# Reading a nanobody's interface with a DUF3224 protein

The target, a DUF3224 domain-containing protein from Acidobacteriota: MNGTYQYNFTGKFKGTSNEIKILALGKGKIKLAFDLTYPYIDATGGLTANVGTLEGIADISGDIATYSSNEFGDCKITITFVKPGTIEATQYGGSACGFGHNVSANGTYKKVTGVKPKI

The starting nanobody: QVQLVESGGGLVQAGGSLRLSCAASGFTVSEKTMYWYRQAPGKEREWVAAISSRYGFTEYADSVKGRFTISRDNAKNTVYLQMNSLKPEDTAVYYCYVQKDGFYWGQGTQVTVSA

This is the structural model for those sequences.
Amino acid sequence: MNGTYQYNFTGKFKGTSNEIKILALGKGKIKLAFDLTYPYIDATGGLTANVGTLEGIADISGDIATYSSNEFGDCKITITFVKPGTIEATQYGGSACGFGHNVSANGTYKKVTGVKPKI
Amino acid sequence: QVQLVESGGGLVQAGGSLRLSCAASGFTVSEKTMYWYRQAPGKEREWVAAISSRYGFTEYADSVKGRFTISRDNAKNTVYLQMNSLKPEDTAVYYCYVQKDGFYWGQGTQVTVSA
């Protein structure tokens, strides 16, 4: 489960990704780091994005890890380990997770490296 | 230990400029999304600007677009907010913010814009 997982945007946003780093801590805990974007084309025709990062400890039971916080309201993000090298992230709470407009952790992420991440 | 220290606030006339600095320690600014927030008296703290970790994307609140610029100097581990064409409504305490393993706010720097 250790590694870096990416959701890669396509089309005109190719080369931009959302990223989740996972570090197993043992004792039913994992450390998570999110680096997220919502890419769009601005009024001048340039590529830009709304953004957000988040780092914290999640509780894992079976194949499901849960992160929660309340700094900006009730934020909950679940990570499901659906198969080797693939995770699914689901965000609850919308803006309560402290990310930029339309930025979400939601999606299916593929492992791009199994190297223990620095977090 | 994560620390954020803002500076550069002060009194300025409308139409003027100020540059705020946020000196960071305990982490590398280029590895995190860095934010500026502000809080006017009697109002909730509001987001002003962000600069992304990986791609260098910048994002601004509508009220400051075209007037404010967020940037960073990785060698100095410092984030800046260049504020131009200042208005009395920009008067607030300005805070630097980062989320890492917790929620870290600087002490704030007062910006006062007089007519």
């Amino acid at each position: 489960m250790n590694g870096t997982y990416q959701y890669n945007f396509t089309g005109k946003f190719k080369g931009t990704s959302n990223e989740i780093k996972i570090l197993a801590l043992g004792k039913g805990k994992i450390k998570l780091a999110f680096d997220l974007t919502y890419p769009y084309i601005d009024a001048t025709g340039g590529l830009t994005a709304n953004v957000g990062t988040l780092e914290g400890i999640a509780d894992i039971s079976g194949d499901i890890a849960t992160y929660s916080s309340n700094e900006f309201g009730d934020c909950k993000i679940t990570i499901t380990f659906v198969k080797p090298g693939t995770i699914e992230a689901t965000q609850y709470g919308g803006s309560a997770c402290g990310f930029g407009h339309n930025v979400s952790a939601n999606g299916t992420y593929k492992k791009v490296t199994g190297v223990k991440p620095k977090i | 230990q994560v620390q954020l220290v803002e500076s550069g606030g002060g009194l300025v006339q409308a139409g003027g400029s100020l540059r705020l600095s946020c000196a960071a320690s305990g982490f590398t600014v280029s590895e995190k999304t860095m934010y500026w927030y502000r809080q006017a008296p009697g109002k909730e703290r509001e987001w002003v600007a962000a600069i992304s970790s990986r791609y260098g994307f910048t994002e601004y609140a509508d009220s400051v677009k075209g007037r404010f610029t967020i940037s960073r100097d990785n060698a100095k581990n410092t984030v800046y907010l260049q504020m131009n064409s200042l208005k009395p409504e920009d008067t607030a305490v300005y805070y630097c913010y980062v989320q890492k393993d917790g929620f870290y706010w600087g002490q704030g720097t007062q910006v006062t814009v007089s007519a």

The site spans target strands around Ser17, Asp35 and Leu47 to Glu55, and loops around Phe72 and Gly98. Nanobody residues are numbered sequentially, not by an antibody scheme. All structures and outcomes here come from a prediction model, and real binding may differ.

## CDR2 and CDR3

What does Ser52→Gly do in CDR2, where the serine rests against target Val51? It brings a large predicted gain and becomes the running best. Glycine only grazes Val51, while binder Thr33 and Tyr35 gain hydrogen bonds to the target backbone. Removing the side chain probably lets the surfaces settle together.

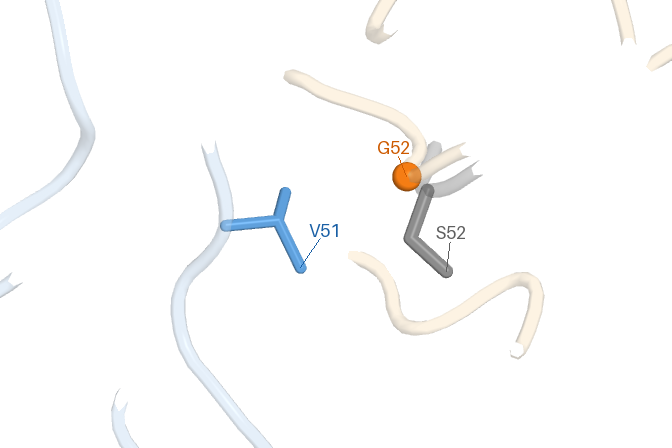
Ser52→Gly beside target Val51, with the old side chain gray, the new one orange and target residues blue. Throughout, dashed lines are the polar contacts of just the one model drawn; only those that persist from model to model count as bonds in the text.

How does Gly102→Arg fare, at a CDR3 position with no lasting target contact? The predicted loss is large, and glycine stays. Arginine finds no partner either, so contacts do not explain this; the loop may need glycine's flexibility.

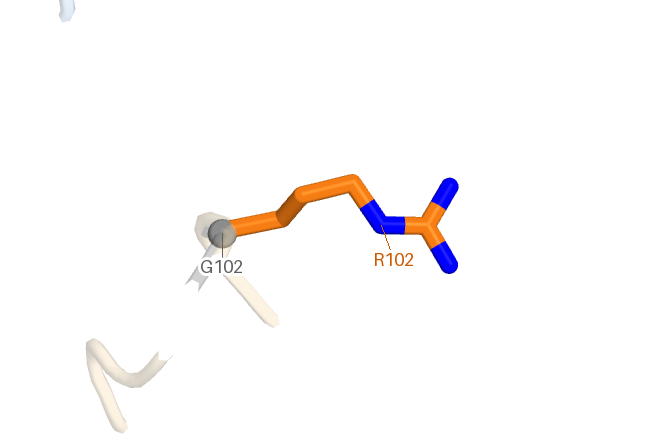
Gly102→Arg, with no target residue near enough to draw.

What about Tyr55→His in CDR2, where tyrosine lies against target Thr16 and Thr37 and hydrogen-bonds to Ser17? This step gives a predicted loss and is dropped. Histidine still reaches Thr16 and the Ser17 backbone, but not Thr37 or the Ser17 side chain. Those missing contacts need not be the cause.

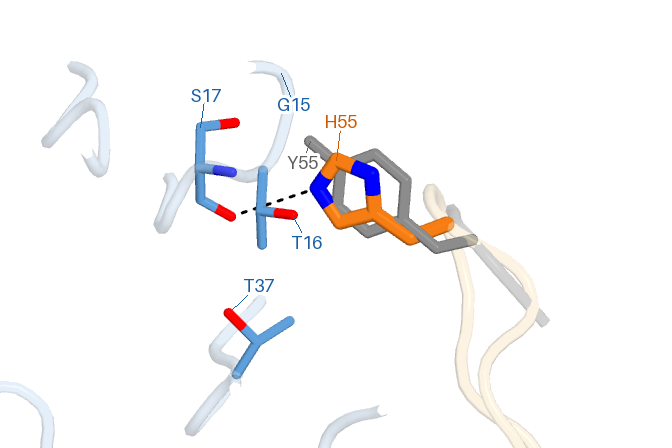
Tyr55→His near target Gly15, Thr16, Ser17 and Thr37.

## CDR2 along the target strand

What follows from Glu59→Gly, given that the glutamate touches target Asn50 and hydrogen-bonds to the backbone of target His101? A predicted gain makes this the running best. Gly59 forms a backbone-to-backbone hydrogen bond with target Ala49, and binder Tyr35 switches from the target's Gly98 backbone to that of Thr53. Without a side chain, CDR2 can apparently approach the strand closely enough to pair with it.

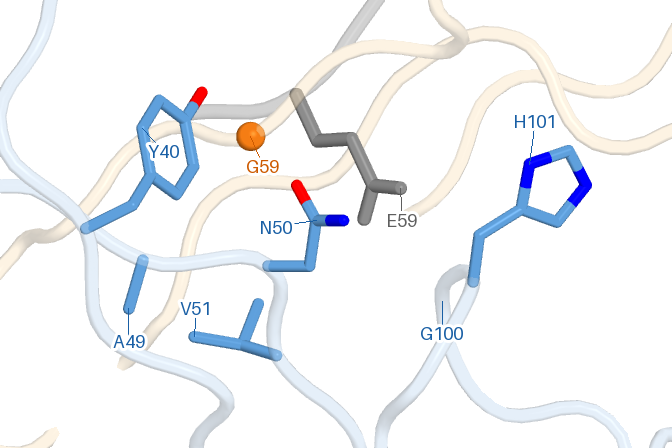
Glu59→Gly near target Ala49, Asn50, Val51 and His101.

Does Thr58→Ser matter, when the threonine hydrogen-bonds through its backbone to target Thr48? It yields a predicted gain and is carried forward. Serine keeps that bond, and binder Arg45, in the framework, gains one to the backbone of target Glu71. Shedding a methyl group may ease the fit, though the local contacts show no clear cause.

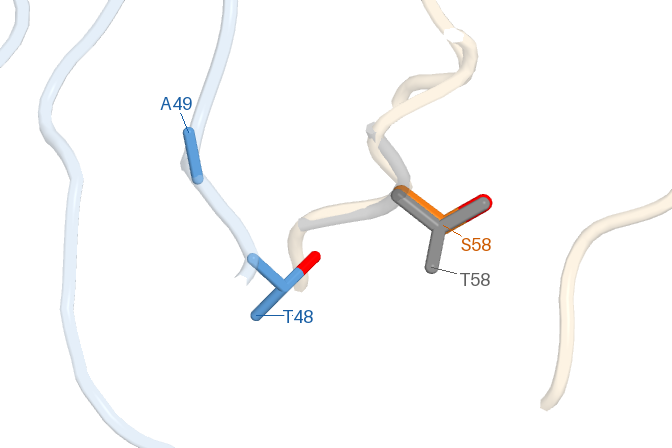
Thr58→Ser beside target Thr48 and Ala49.

## CDR1 and the strand contact

What happens with Tyr35→Arg in CDR1, where tyrosine hydrogen-bonds to the backbone of target Thr53? A large predicted loss leaves the running best unchanged. Arginine instead touches target Gly98 and bonds to its backbone, while binder Tyr37, Arg45 and Trp47 each lose a contact. A long, charged side chain here seems to disturb the neighboring framework's fit.

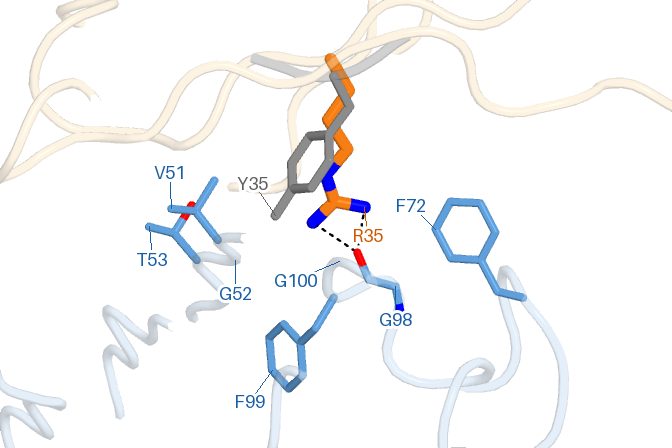
Tyr35→Arg near target Thr53, Gly98 and Phe99.

How does Gly59→Ala affect a position whose backbone pairs with target Ala49? The model returns a large predicted loss, so glycine remains. Alanine touches target Asn50, but the Ala49 bond disappears, as do hydrogen bonds from binder Tyr35, Tyr37 and Arg45. Even a methyl group appears to push the chains apart here.

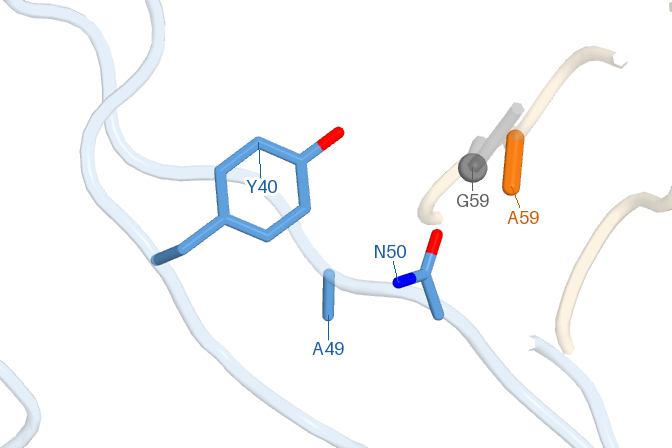
Gly59→Ala near target Tyr40, Ala49 and Asn50.

And Gly59→Glu, which puts the starting residue in place of that Ala49-bonded glycine, now beside Ser58? This too is a large predicted loss and is set aside. Glutamate recovers its contacts with target Asn50 and His101 but gives up the pairing, which is probably worth more.

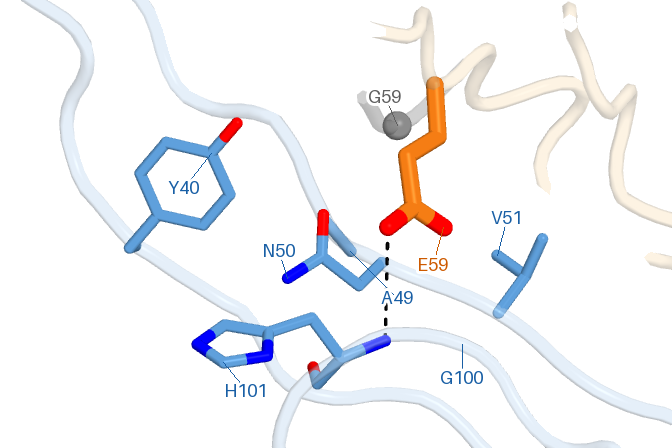
Gly59→Glu near target Ala49, Asn50 and His101.

## The CDR3 and CDR2 flanks

What comes of Phe103→Leu in CDR3, where the ring lies against target Ser69 and Glu71? The result is a predicted loss, and phenylalanine stays. Leucine reaches only Glu71, and binder Arg45 and Trp105 lose their hydrogen bonds to that residue. The broader ring likely steadies this edge of the interface.

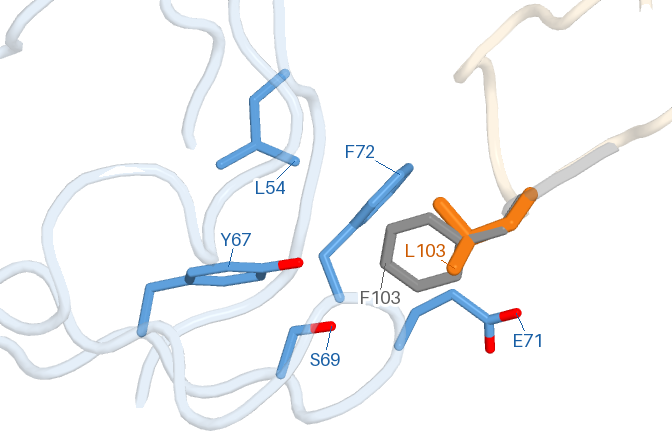
Phe103→Leu near target Ser69, Glu71 and Phe72.

What does Tyr55→Leu change, with tyrosine now hydrogen-bonding to target Gly15 and Ser17 and touching Thr16 and Thr37? The prediction is essentially unchanged, and tyrosine is retained. Leucine keeps only the Thr16 contact, which binder Phe57 now shares. Tyrosine's hydrogen bonds therefore seem dispensable in this design.

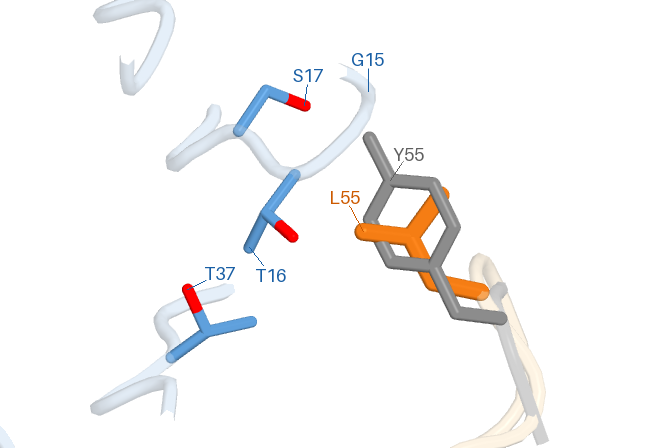
Tyr55→Leu near target Gly15, Thr16, Ser17 and Thr37.

## The middle of the binding face

How does Gly59→Gln compare with the glycine paired to target Ala49? It produces a large predicted loss and is not kept. Glutamine hydrogen-bonds to target Asn50 and the Val51 backbone, yet the Ala49 pairing is gone. Since nonpolar, acidic and neutral polar replacements all break it, the likely obstacle is having a side chain at all.

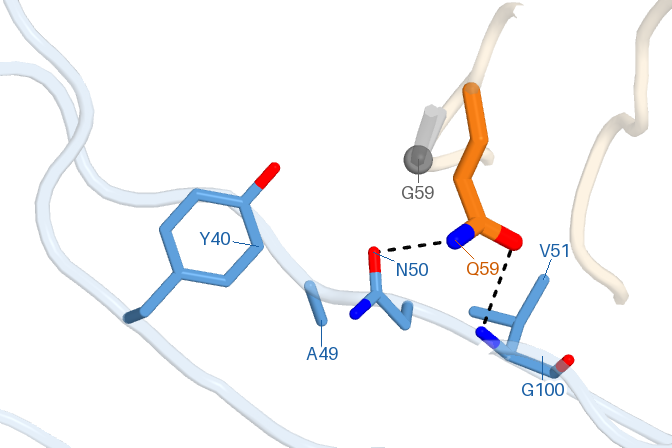
Gly59→Gln near target Ala49, Asn50 and Val51.

What is the effect of Tyr97→Asp in CDR3, where tyrosine leans on target Phe72? A large predicted loss rules it out. Aspartate makes no stable target contact. Binder Arg54 and Asp101 gain salt bridges to target Glu19 and Lys31 respectively, though Asp101 also nears the like charge of target Glu55. A short, charged group is probably a poor partner for Phe72's nonpolar ring.

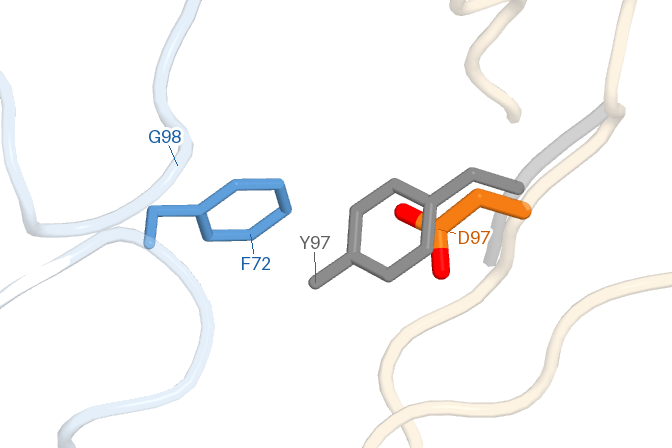
Tyr97→Asp near target Phe72 and Gly98.

Where does Tyr35→Ser lead, replacing the side chain that bonds to the backbone of target Thr53? There is no appreciable predicted change, and the running best stands. Serine has no persistent target contact, so that bond appears optional. The earlier arginine result more likely reflects what arginine adds than what removing tyrosine takes away.

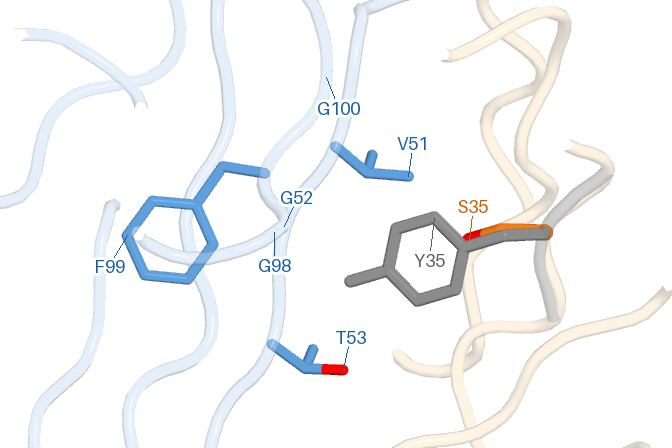
Tyr35→Ser near target Thr53, Gly98 and Phe99.

## The tip of CDR2

What does Tyr55→Phe do, removing the hydroxyl from a residue bonded to target Gly15 and Ser17? The prediction stays about level, so the mutation is not adopted. The ring lies against target Thr16, Ser17 and Thr37 without hydrogen bonds, again suggesting that they add little.

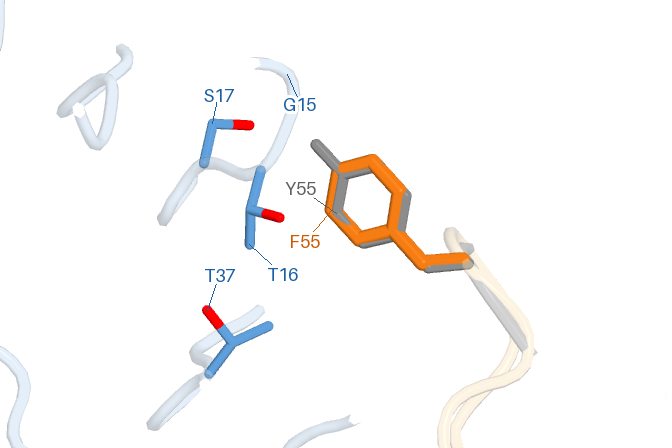
Tyr55→Phe near target Gly15, Thr16, Ser17 and Thr37.

How does Tyr55→His fare with Ser58 and Gly59 in place, where tyrosine touches target Gly15, Thr16, Ser17 and Thr37? This time the prediction hardly moves, and tyrosine stays. Histidine meets Thr16 and the Ser17 backbone just as before, so its contacts do not explain the difference. The earlier loss may have depended on the surrounding sequence.

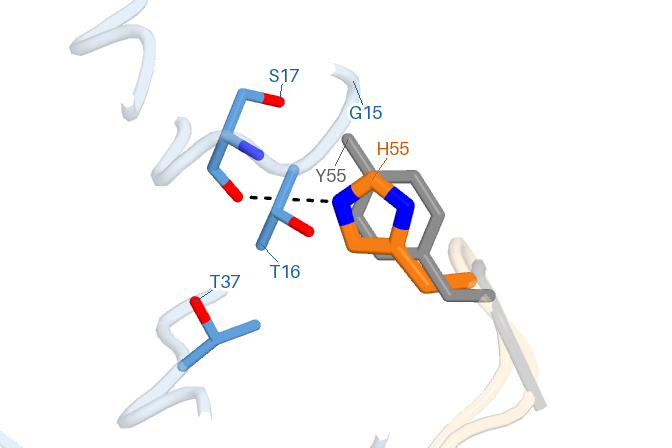
Tyr55→His in the Ser58 and Gly59 design, near target Gly15, Thr16, Ser17 and Thr37.

What about Gly52→Leu, where glycine only brushes target Val51? The predicted loss is large, and glycine is kept. Leucine presses against Val51, but binder Arg54 no longer lies against target Glu19, nor binder Tyr55 against target Thr37. Added bulk probably displaces the loop tip, consistent with glycine also outperforming serine.

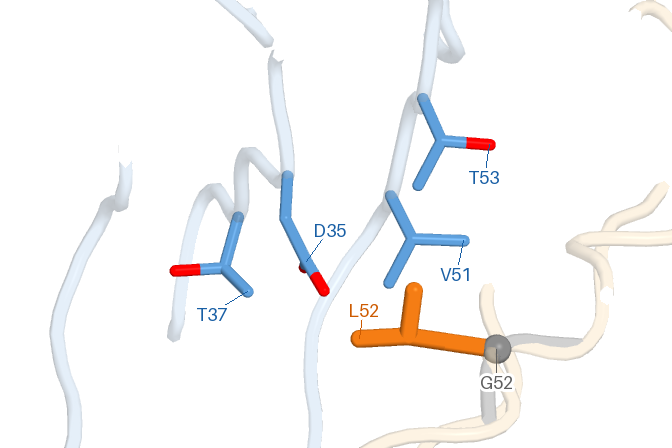
Gly52→Leu near target Asp35, Thr37, Val51 and Thr53.

## The assembled interface

The overall best carries Ser52→Gly + Thr58→Ser + Glu59→Gly, a large predicted gain over the start, with a confidently modelled interface.

Its sequence: QVQLVESGGGLVQAGGSLRLSCAASGFTVSEKTMYWYRQAPGKEREWVAAIGSRYGFSGYADSVKGRFTISRDNAKNTVYLQMNSLKPEDTAVYYCYVQKDGFYWGQGTQVTVSA

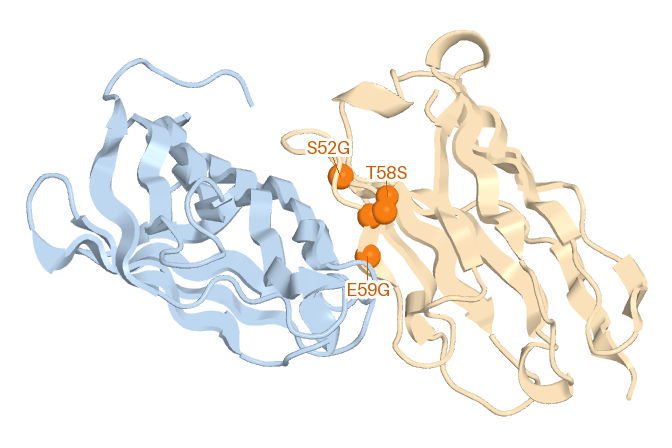
The final complex, with the target pale blue, the binder pale orange and side chains that differ from the start as orange spheres.

The predictions favor a CDR2 that lies close to the target strand running from Thr48 to Val51. That means glycine at binder positions 52 and 59, and serine rather than threonine at 58. In CDR3, they favor aromatic side chains: binder Tyr97 against target Phe72, and binder Phe103 against target Ser69 and Glu71.

Binder Arg54 and Lys32 form modelled salt bridges with target Asp35 and Glu55 respectively, and binder Phe57 covers target Leu47 to Ala49, though no step tests these residues. In the best design, binder position 55 tolerates leucine, phenylalanine or histidine, and position 35 tolerates serine.

The predictions argue against side chains at binder positions 52 and 59, even ones that add contacts, and against arginine at 35 or 102, aspartate at 97 and leucine at 103.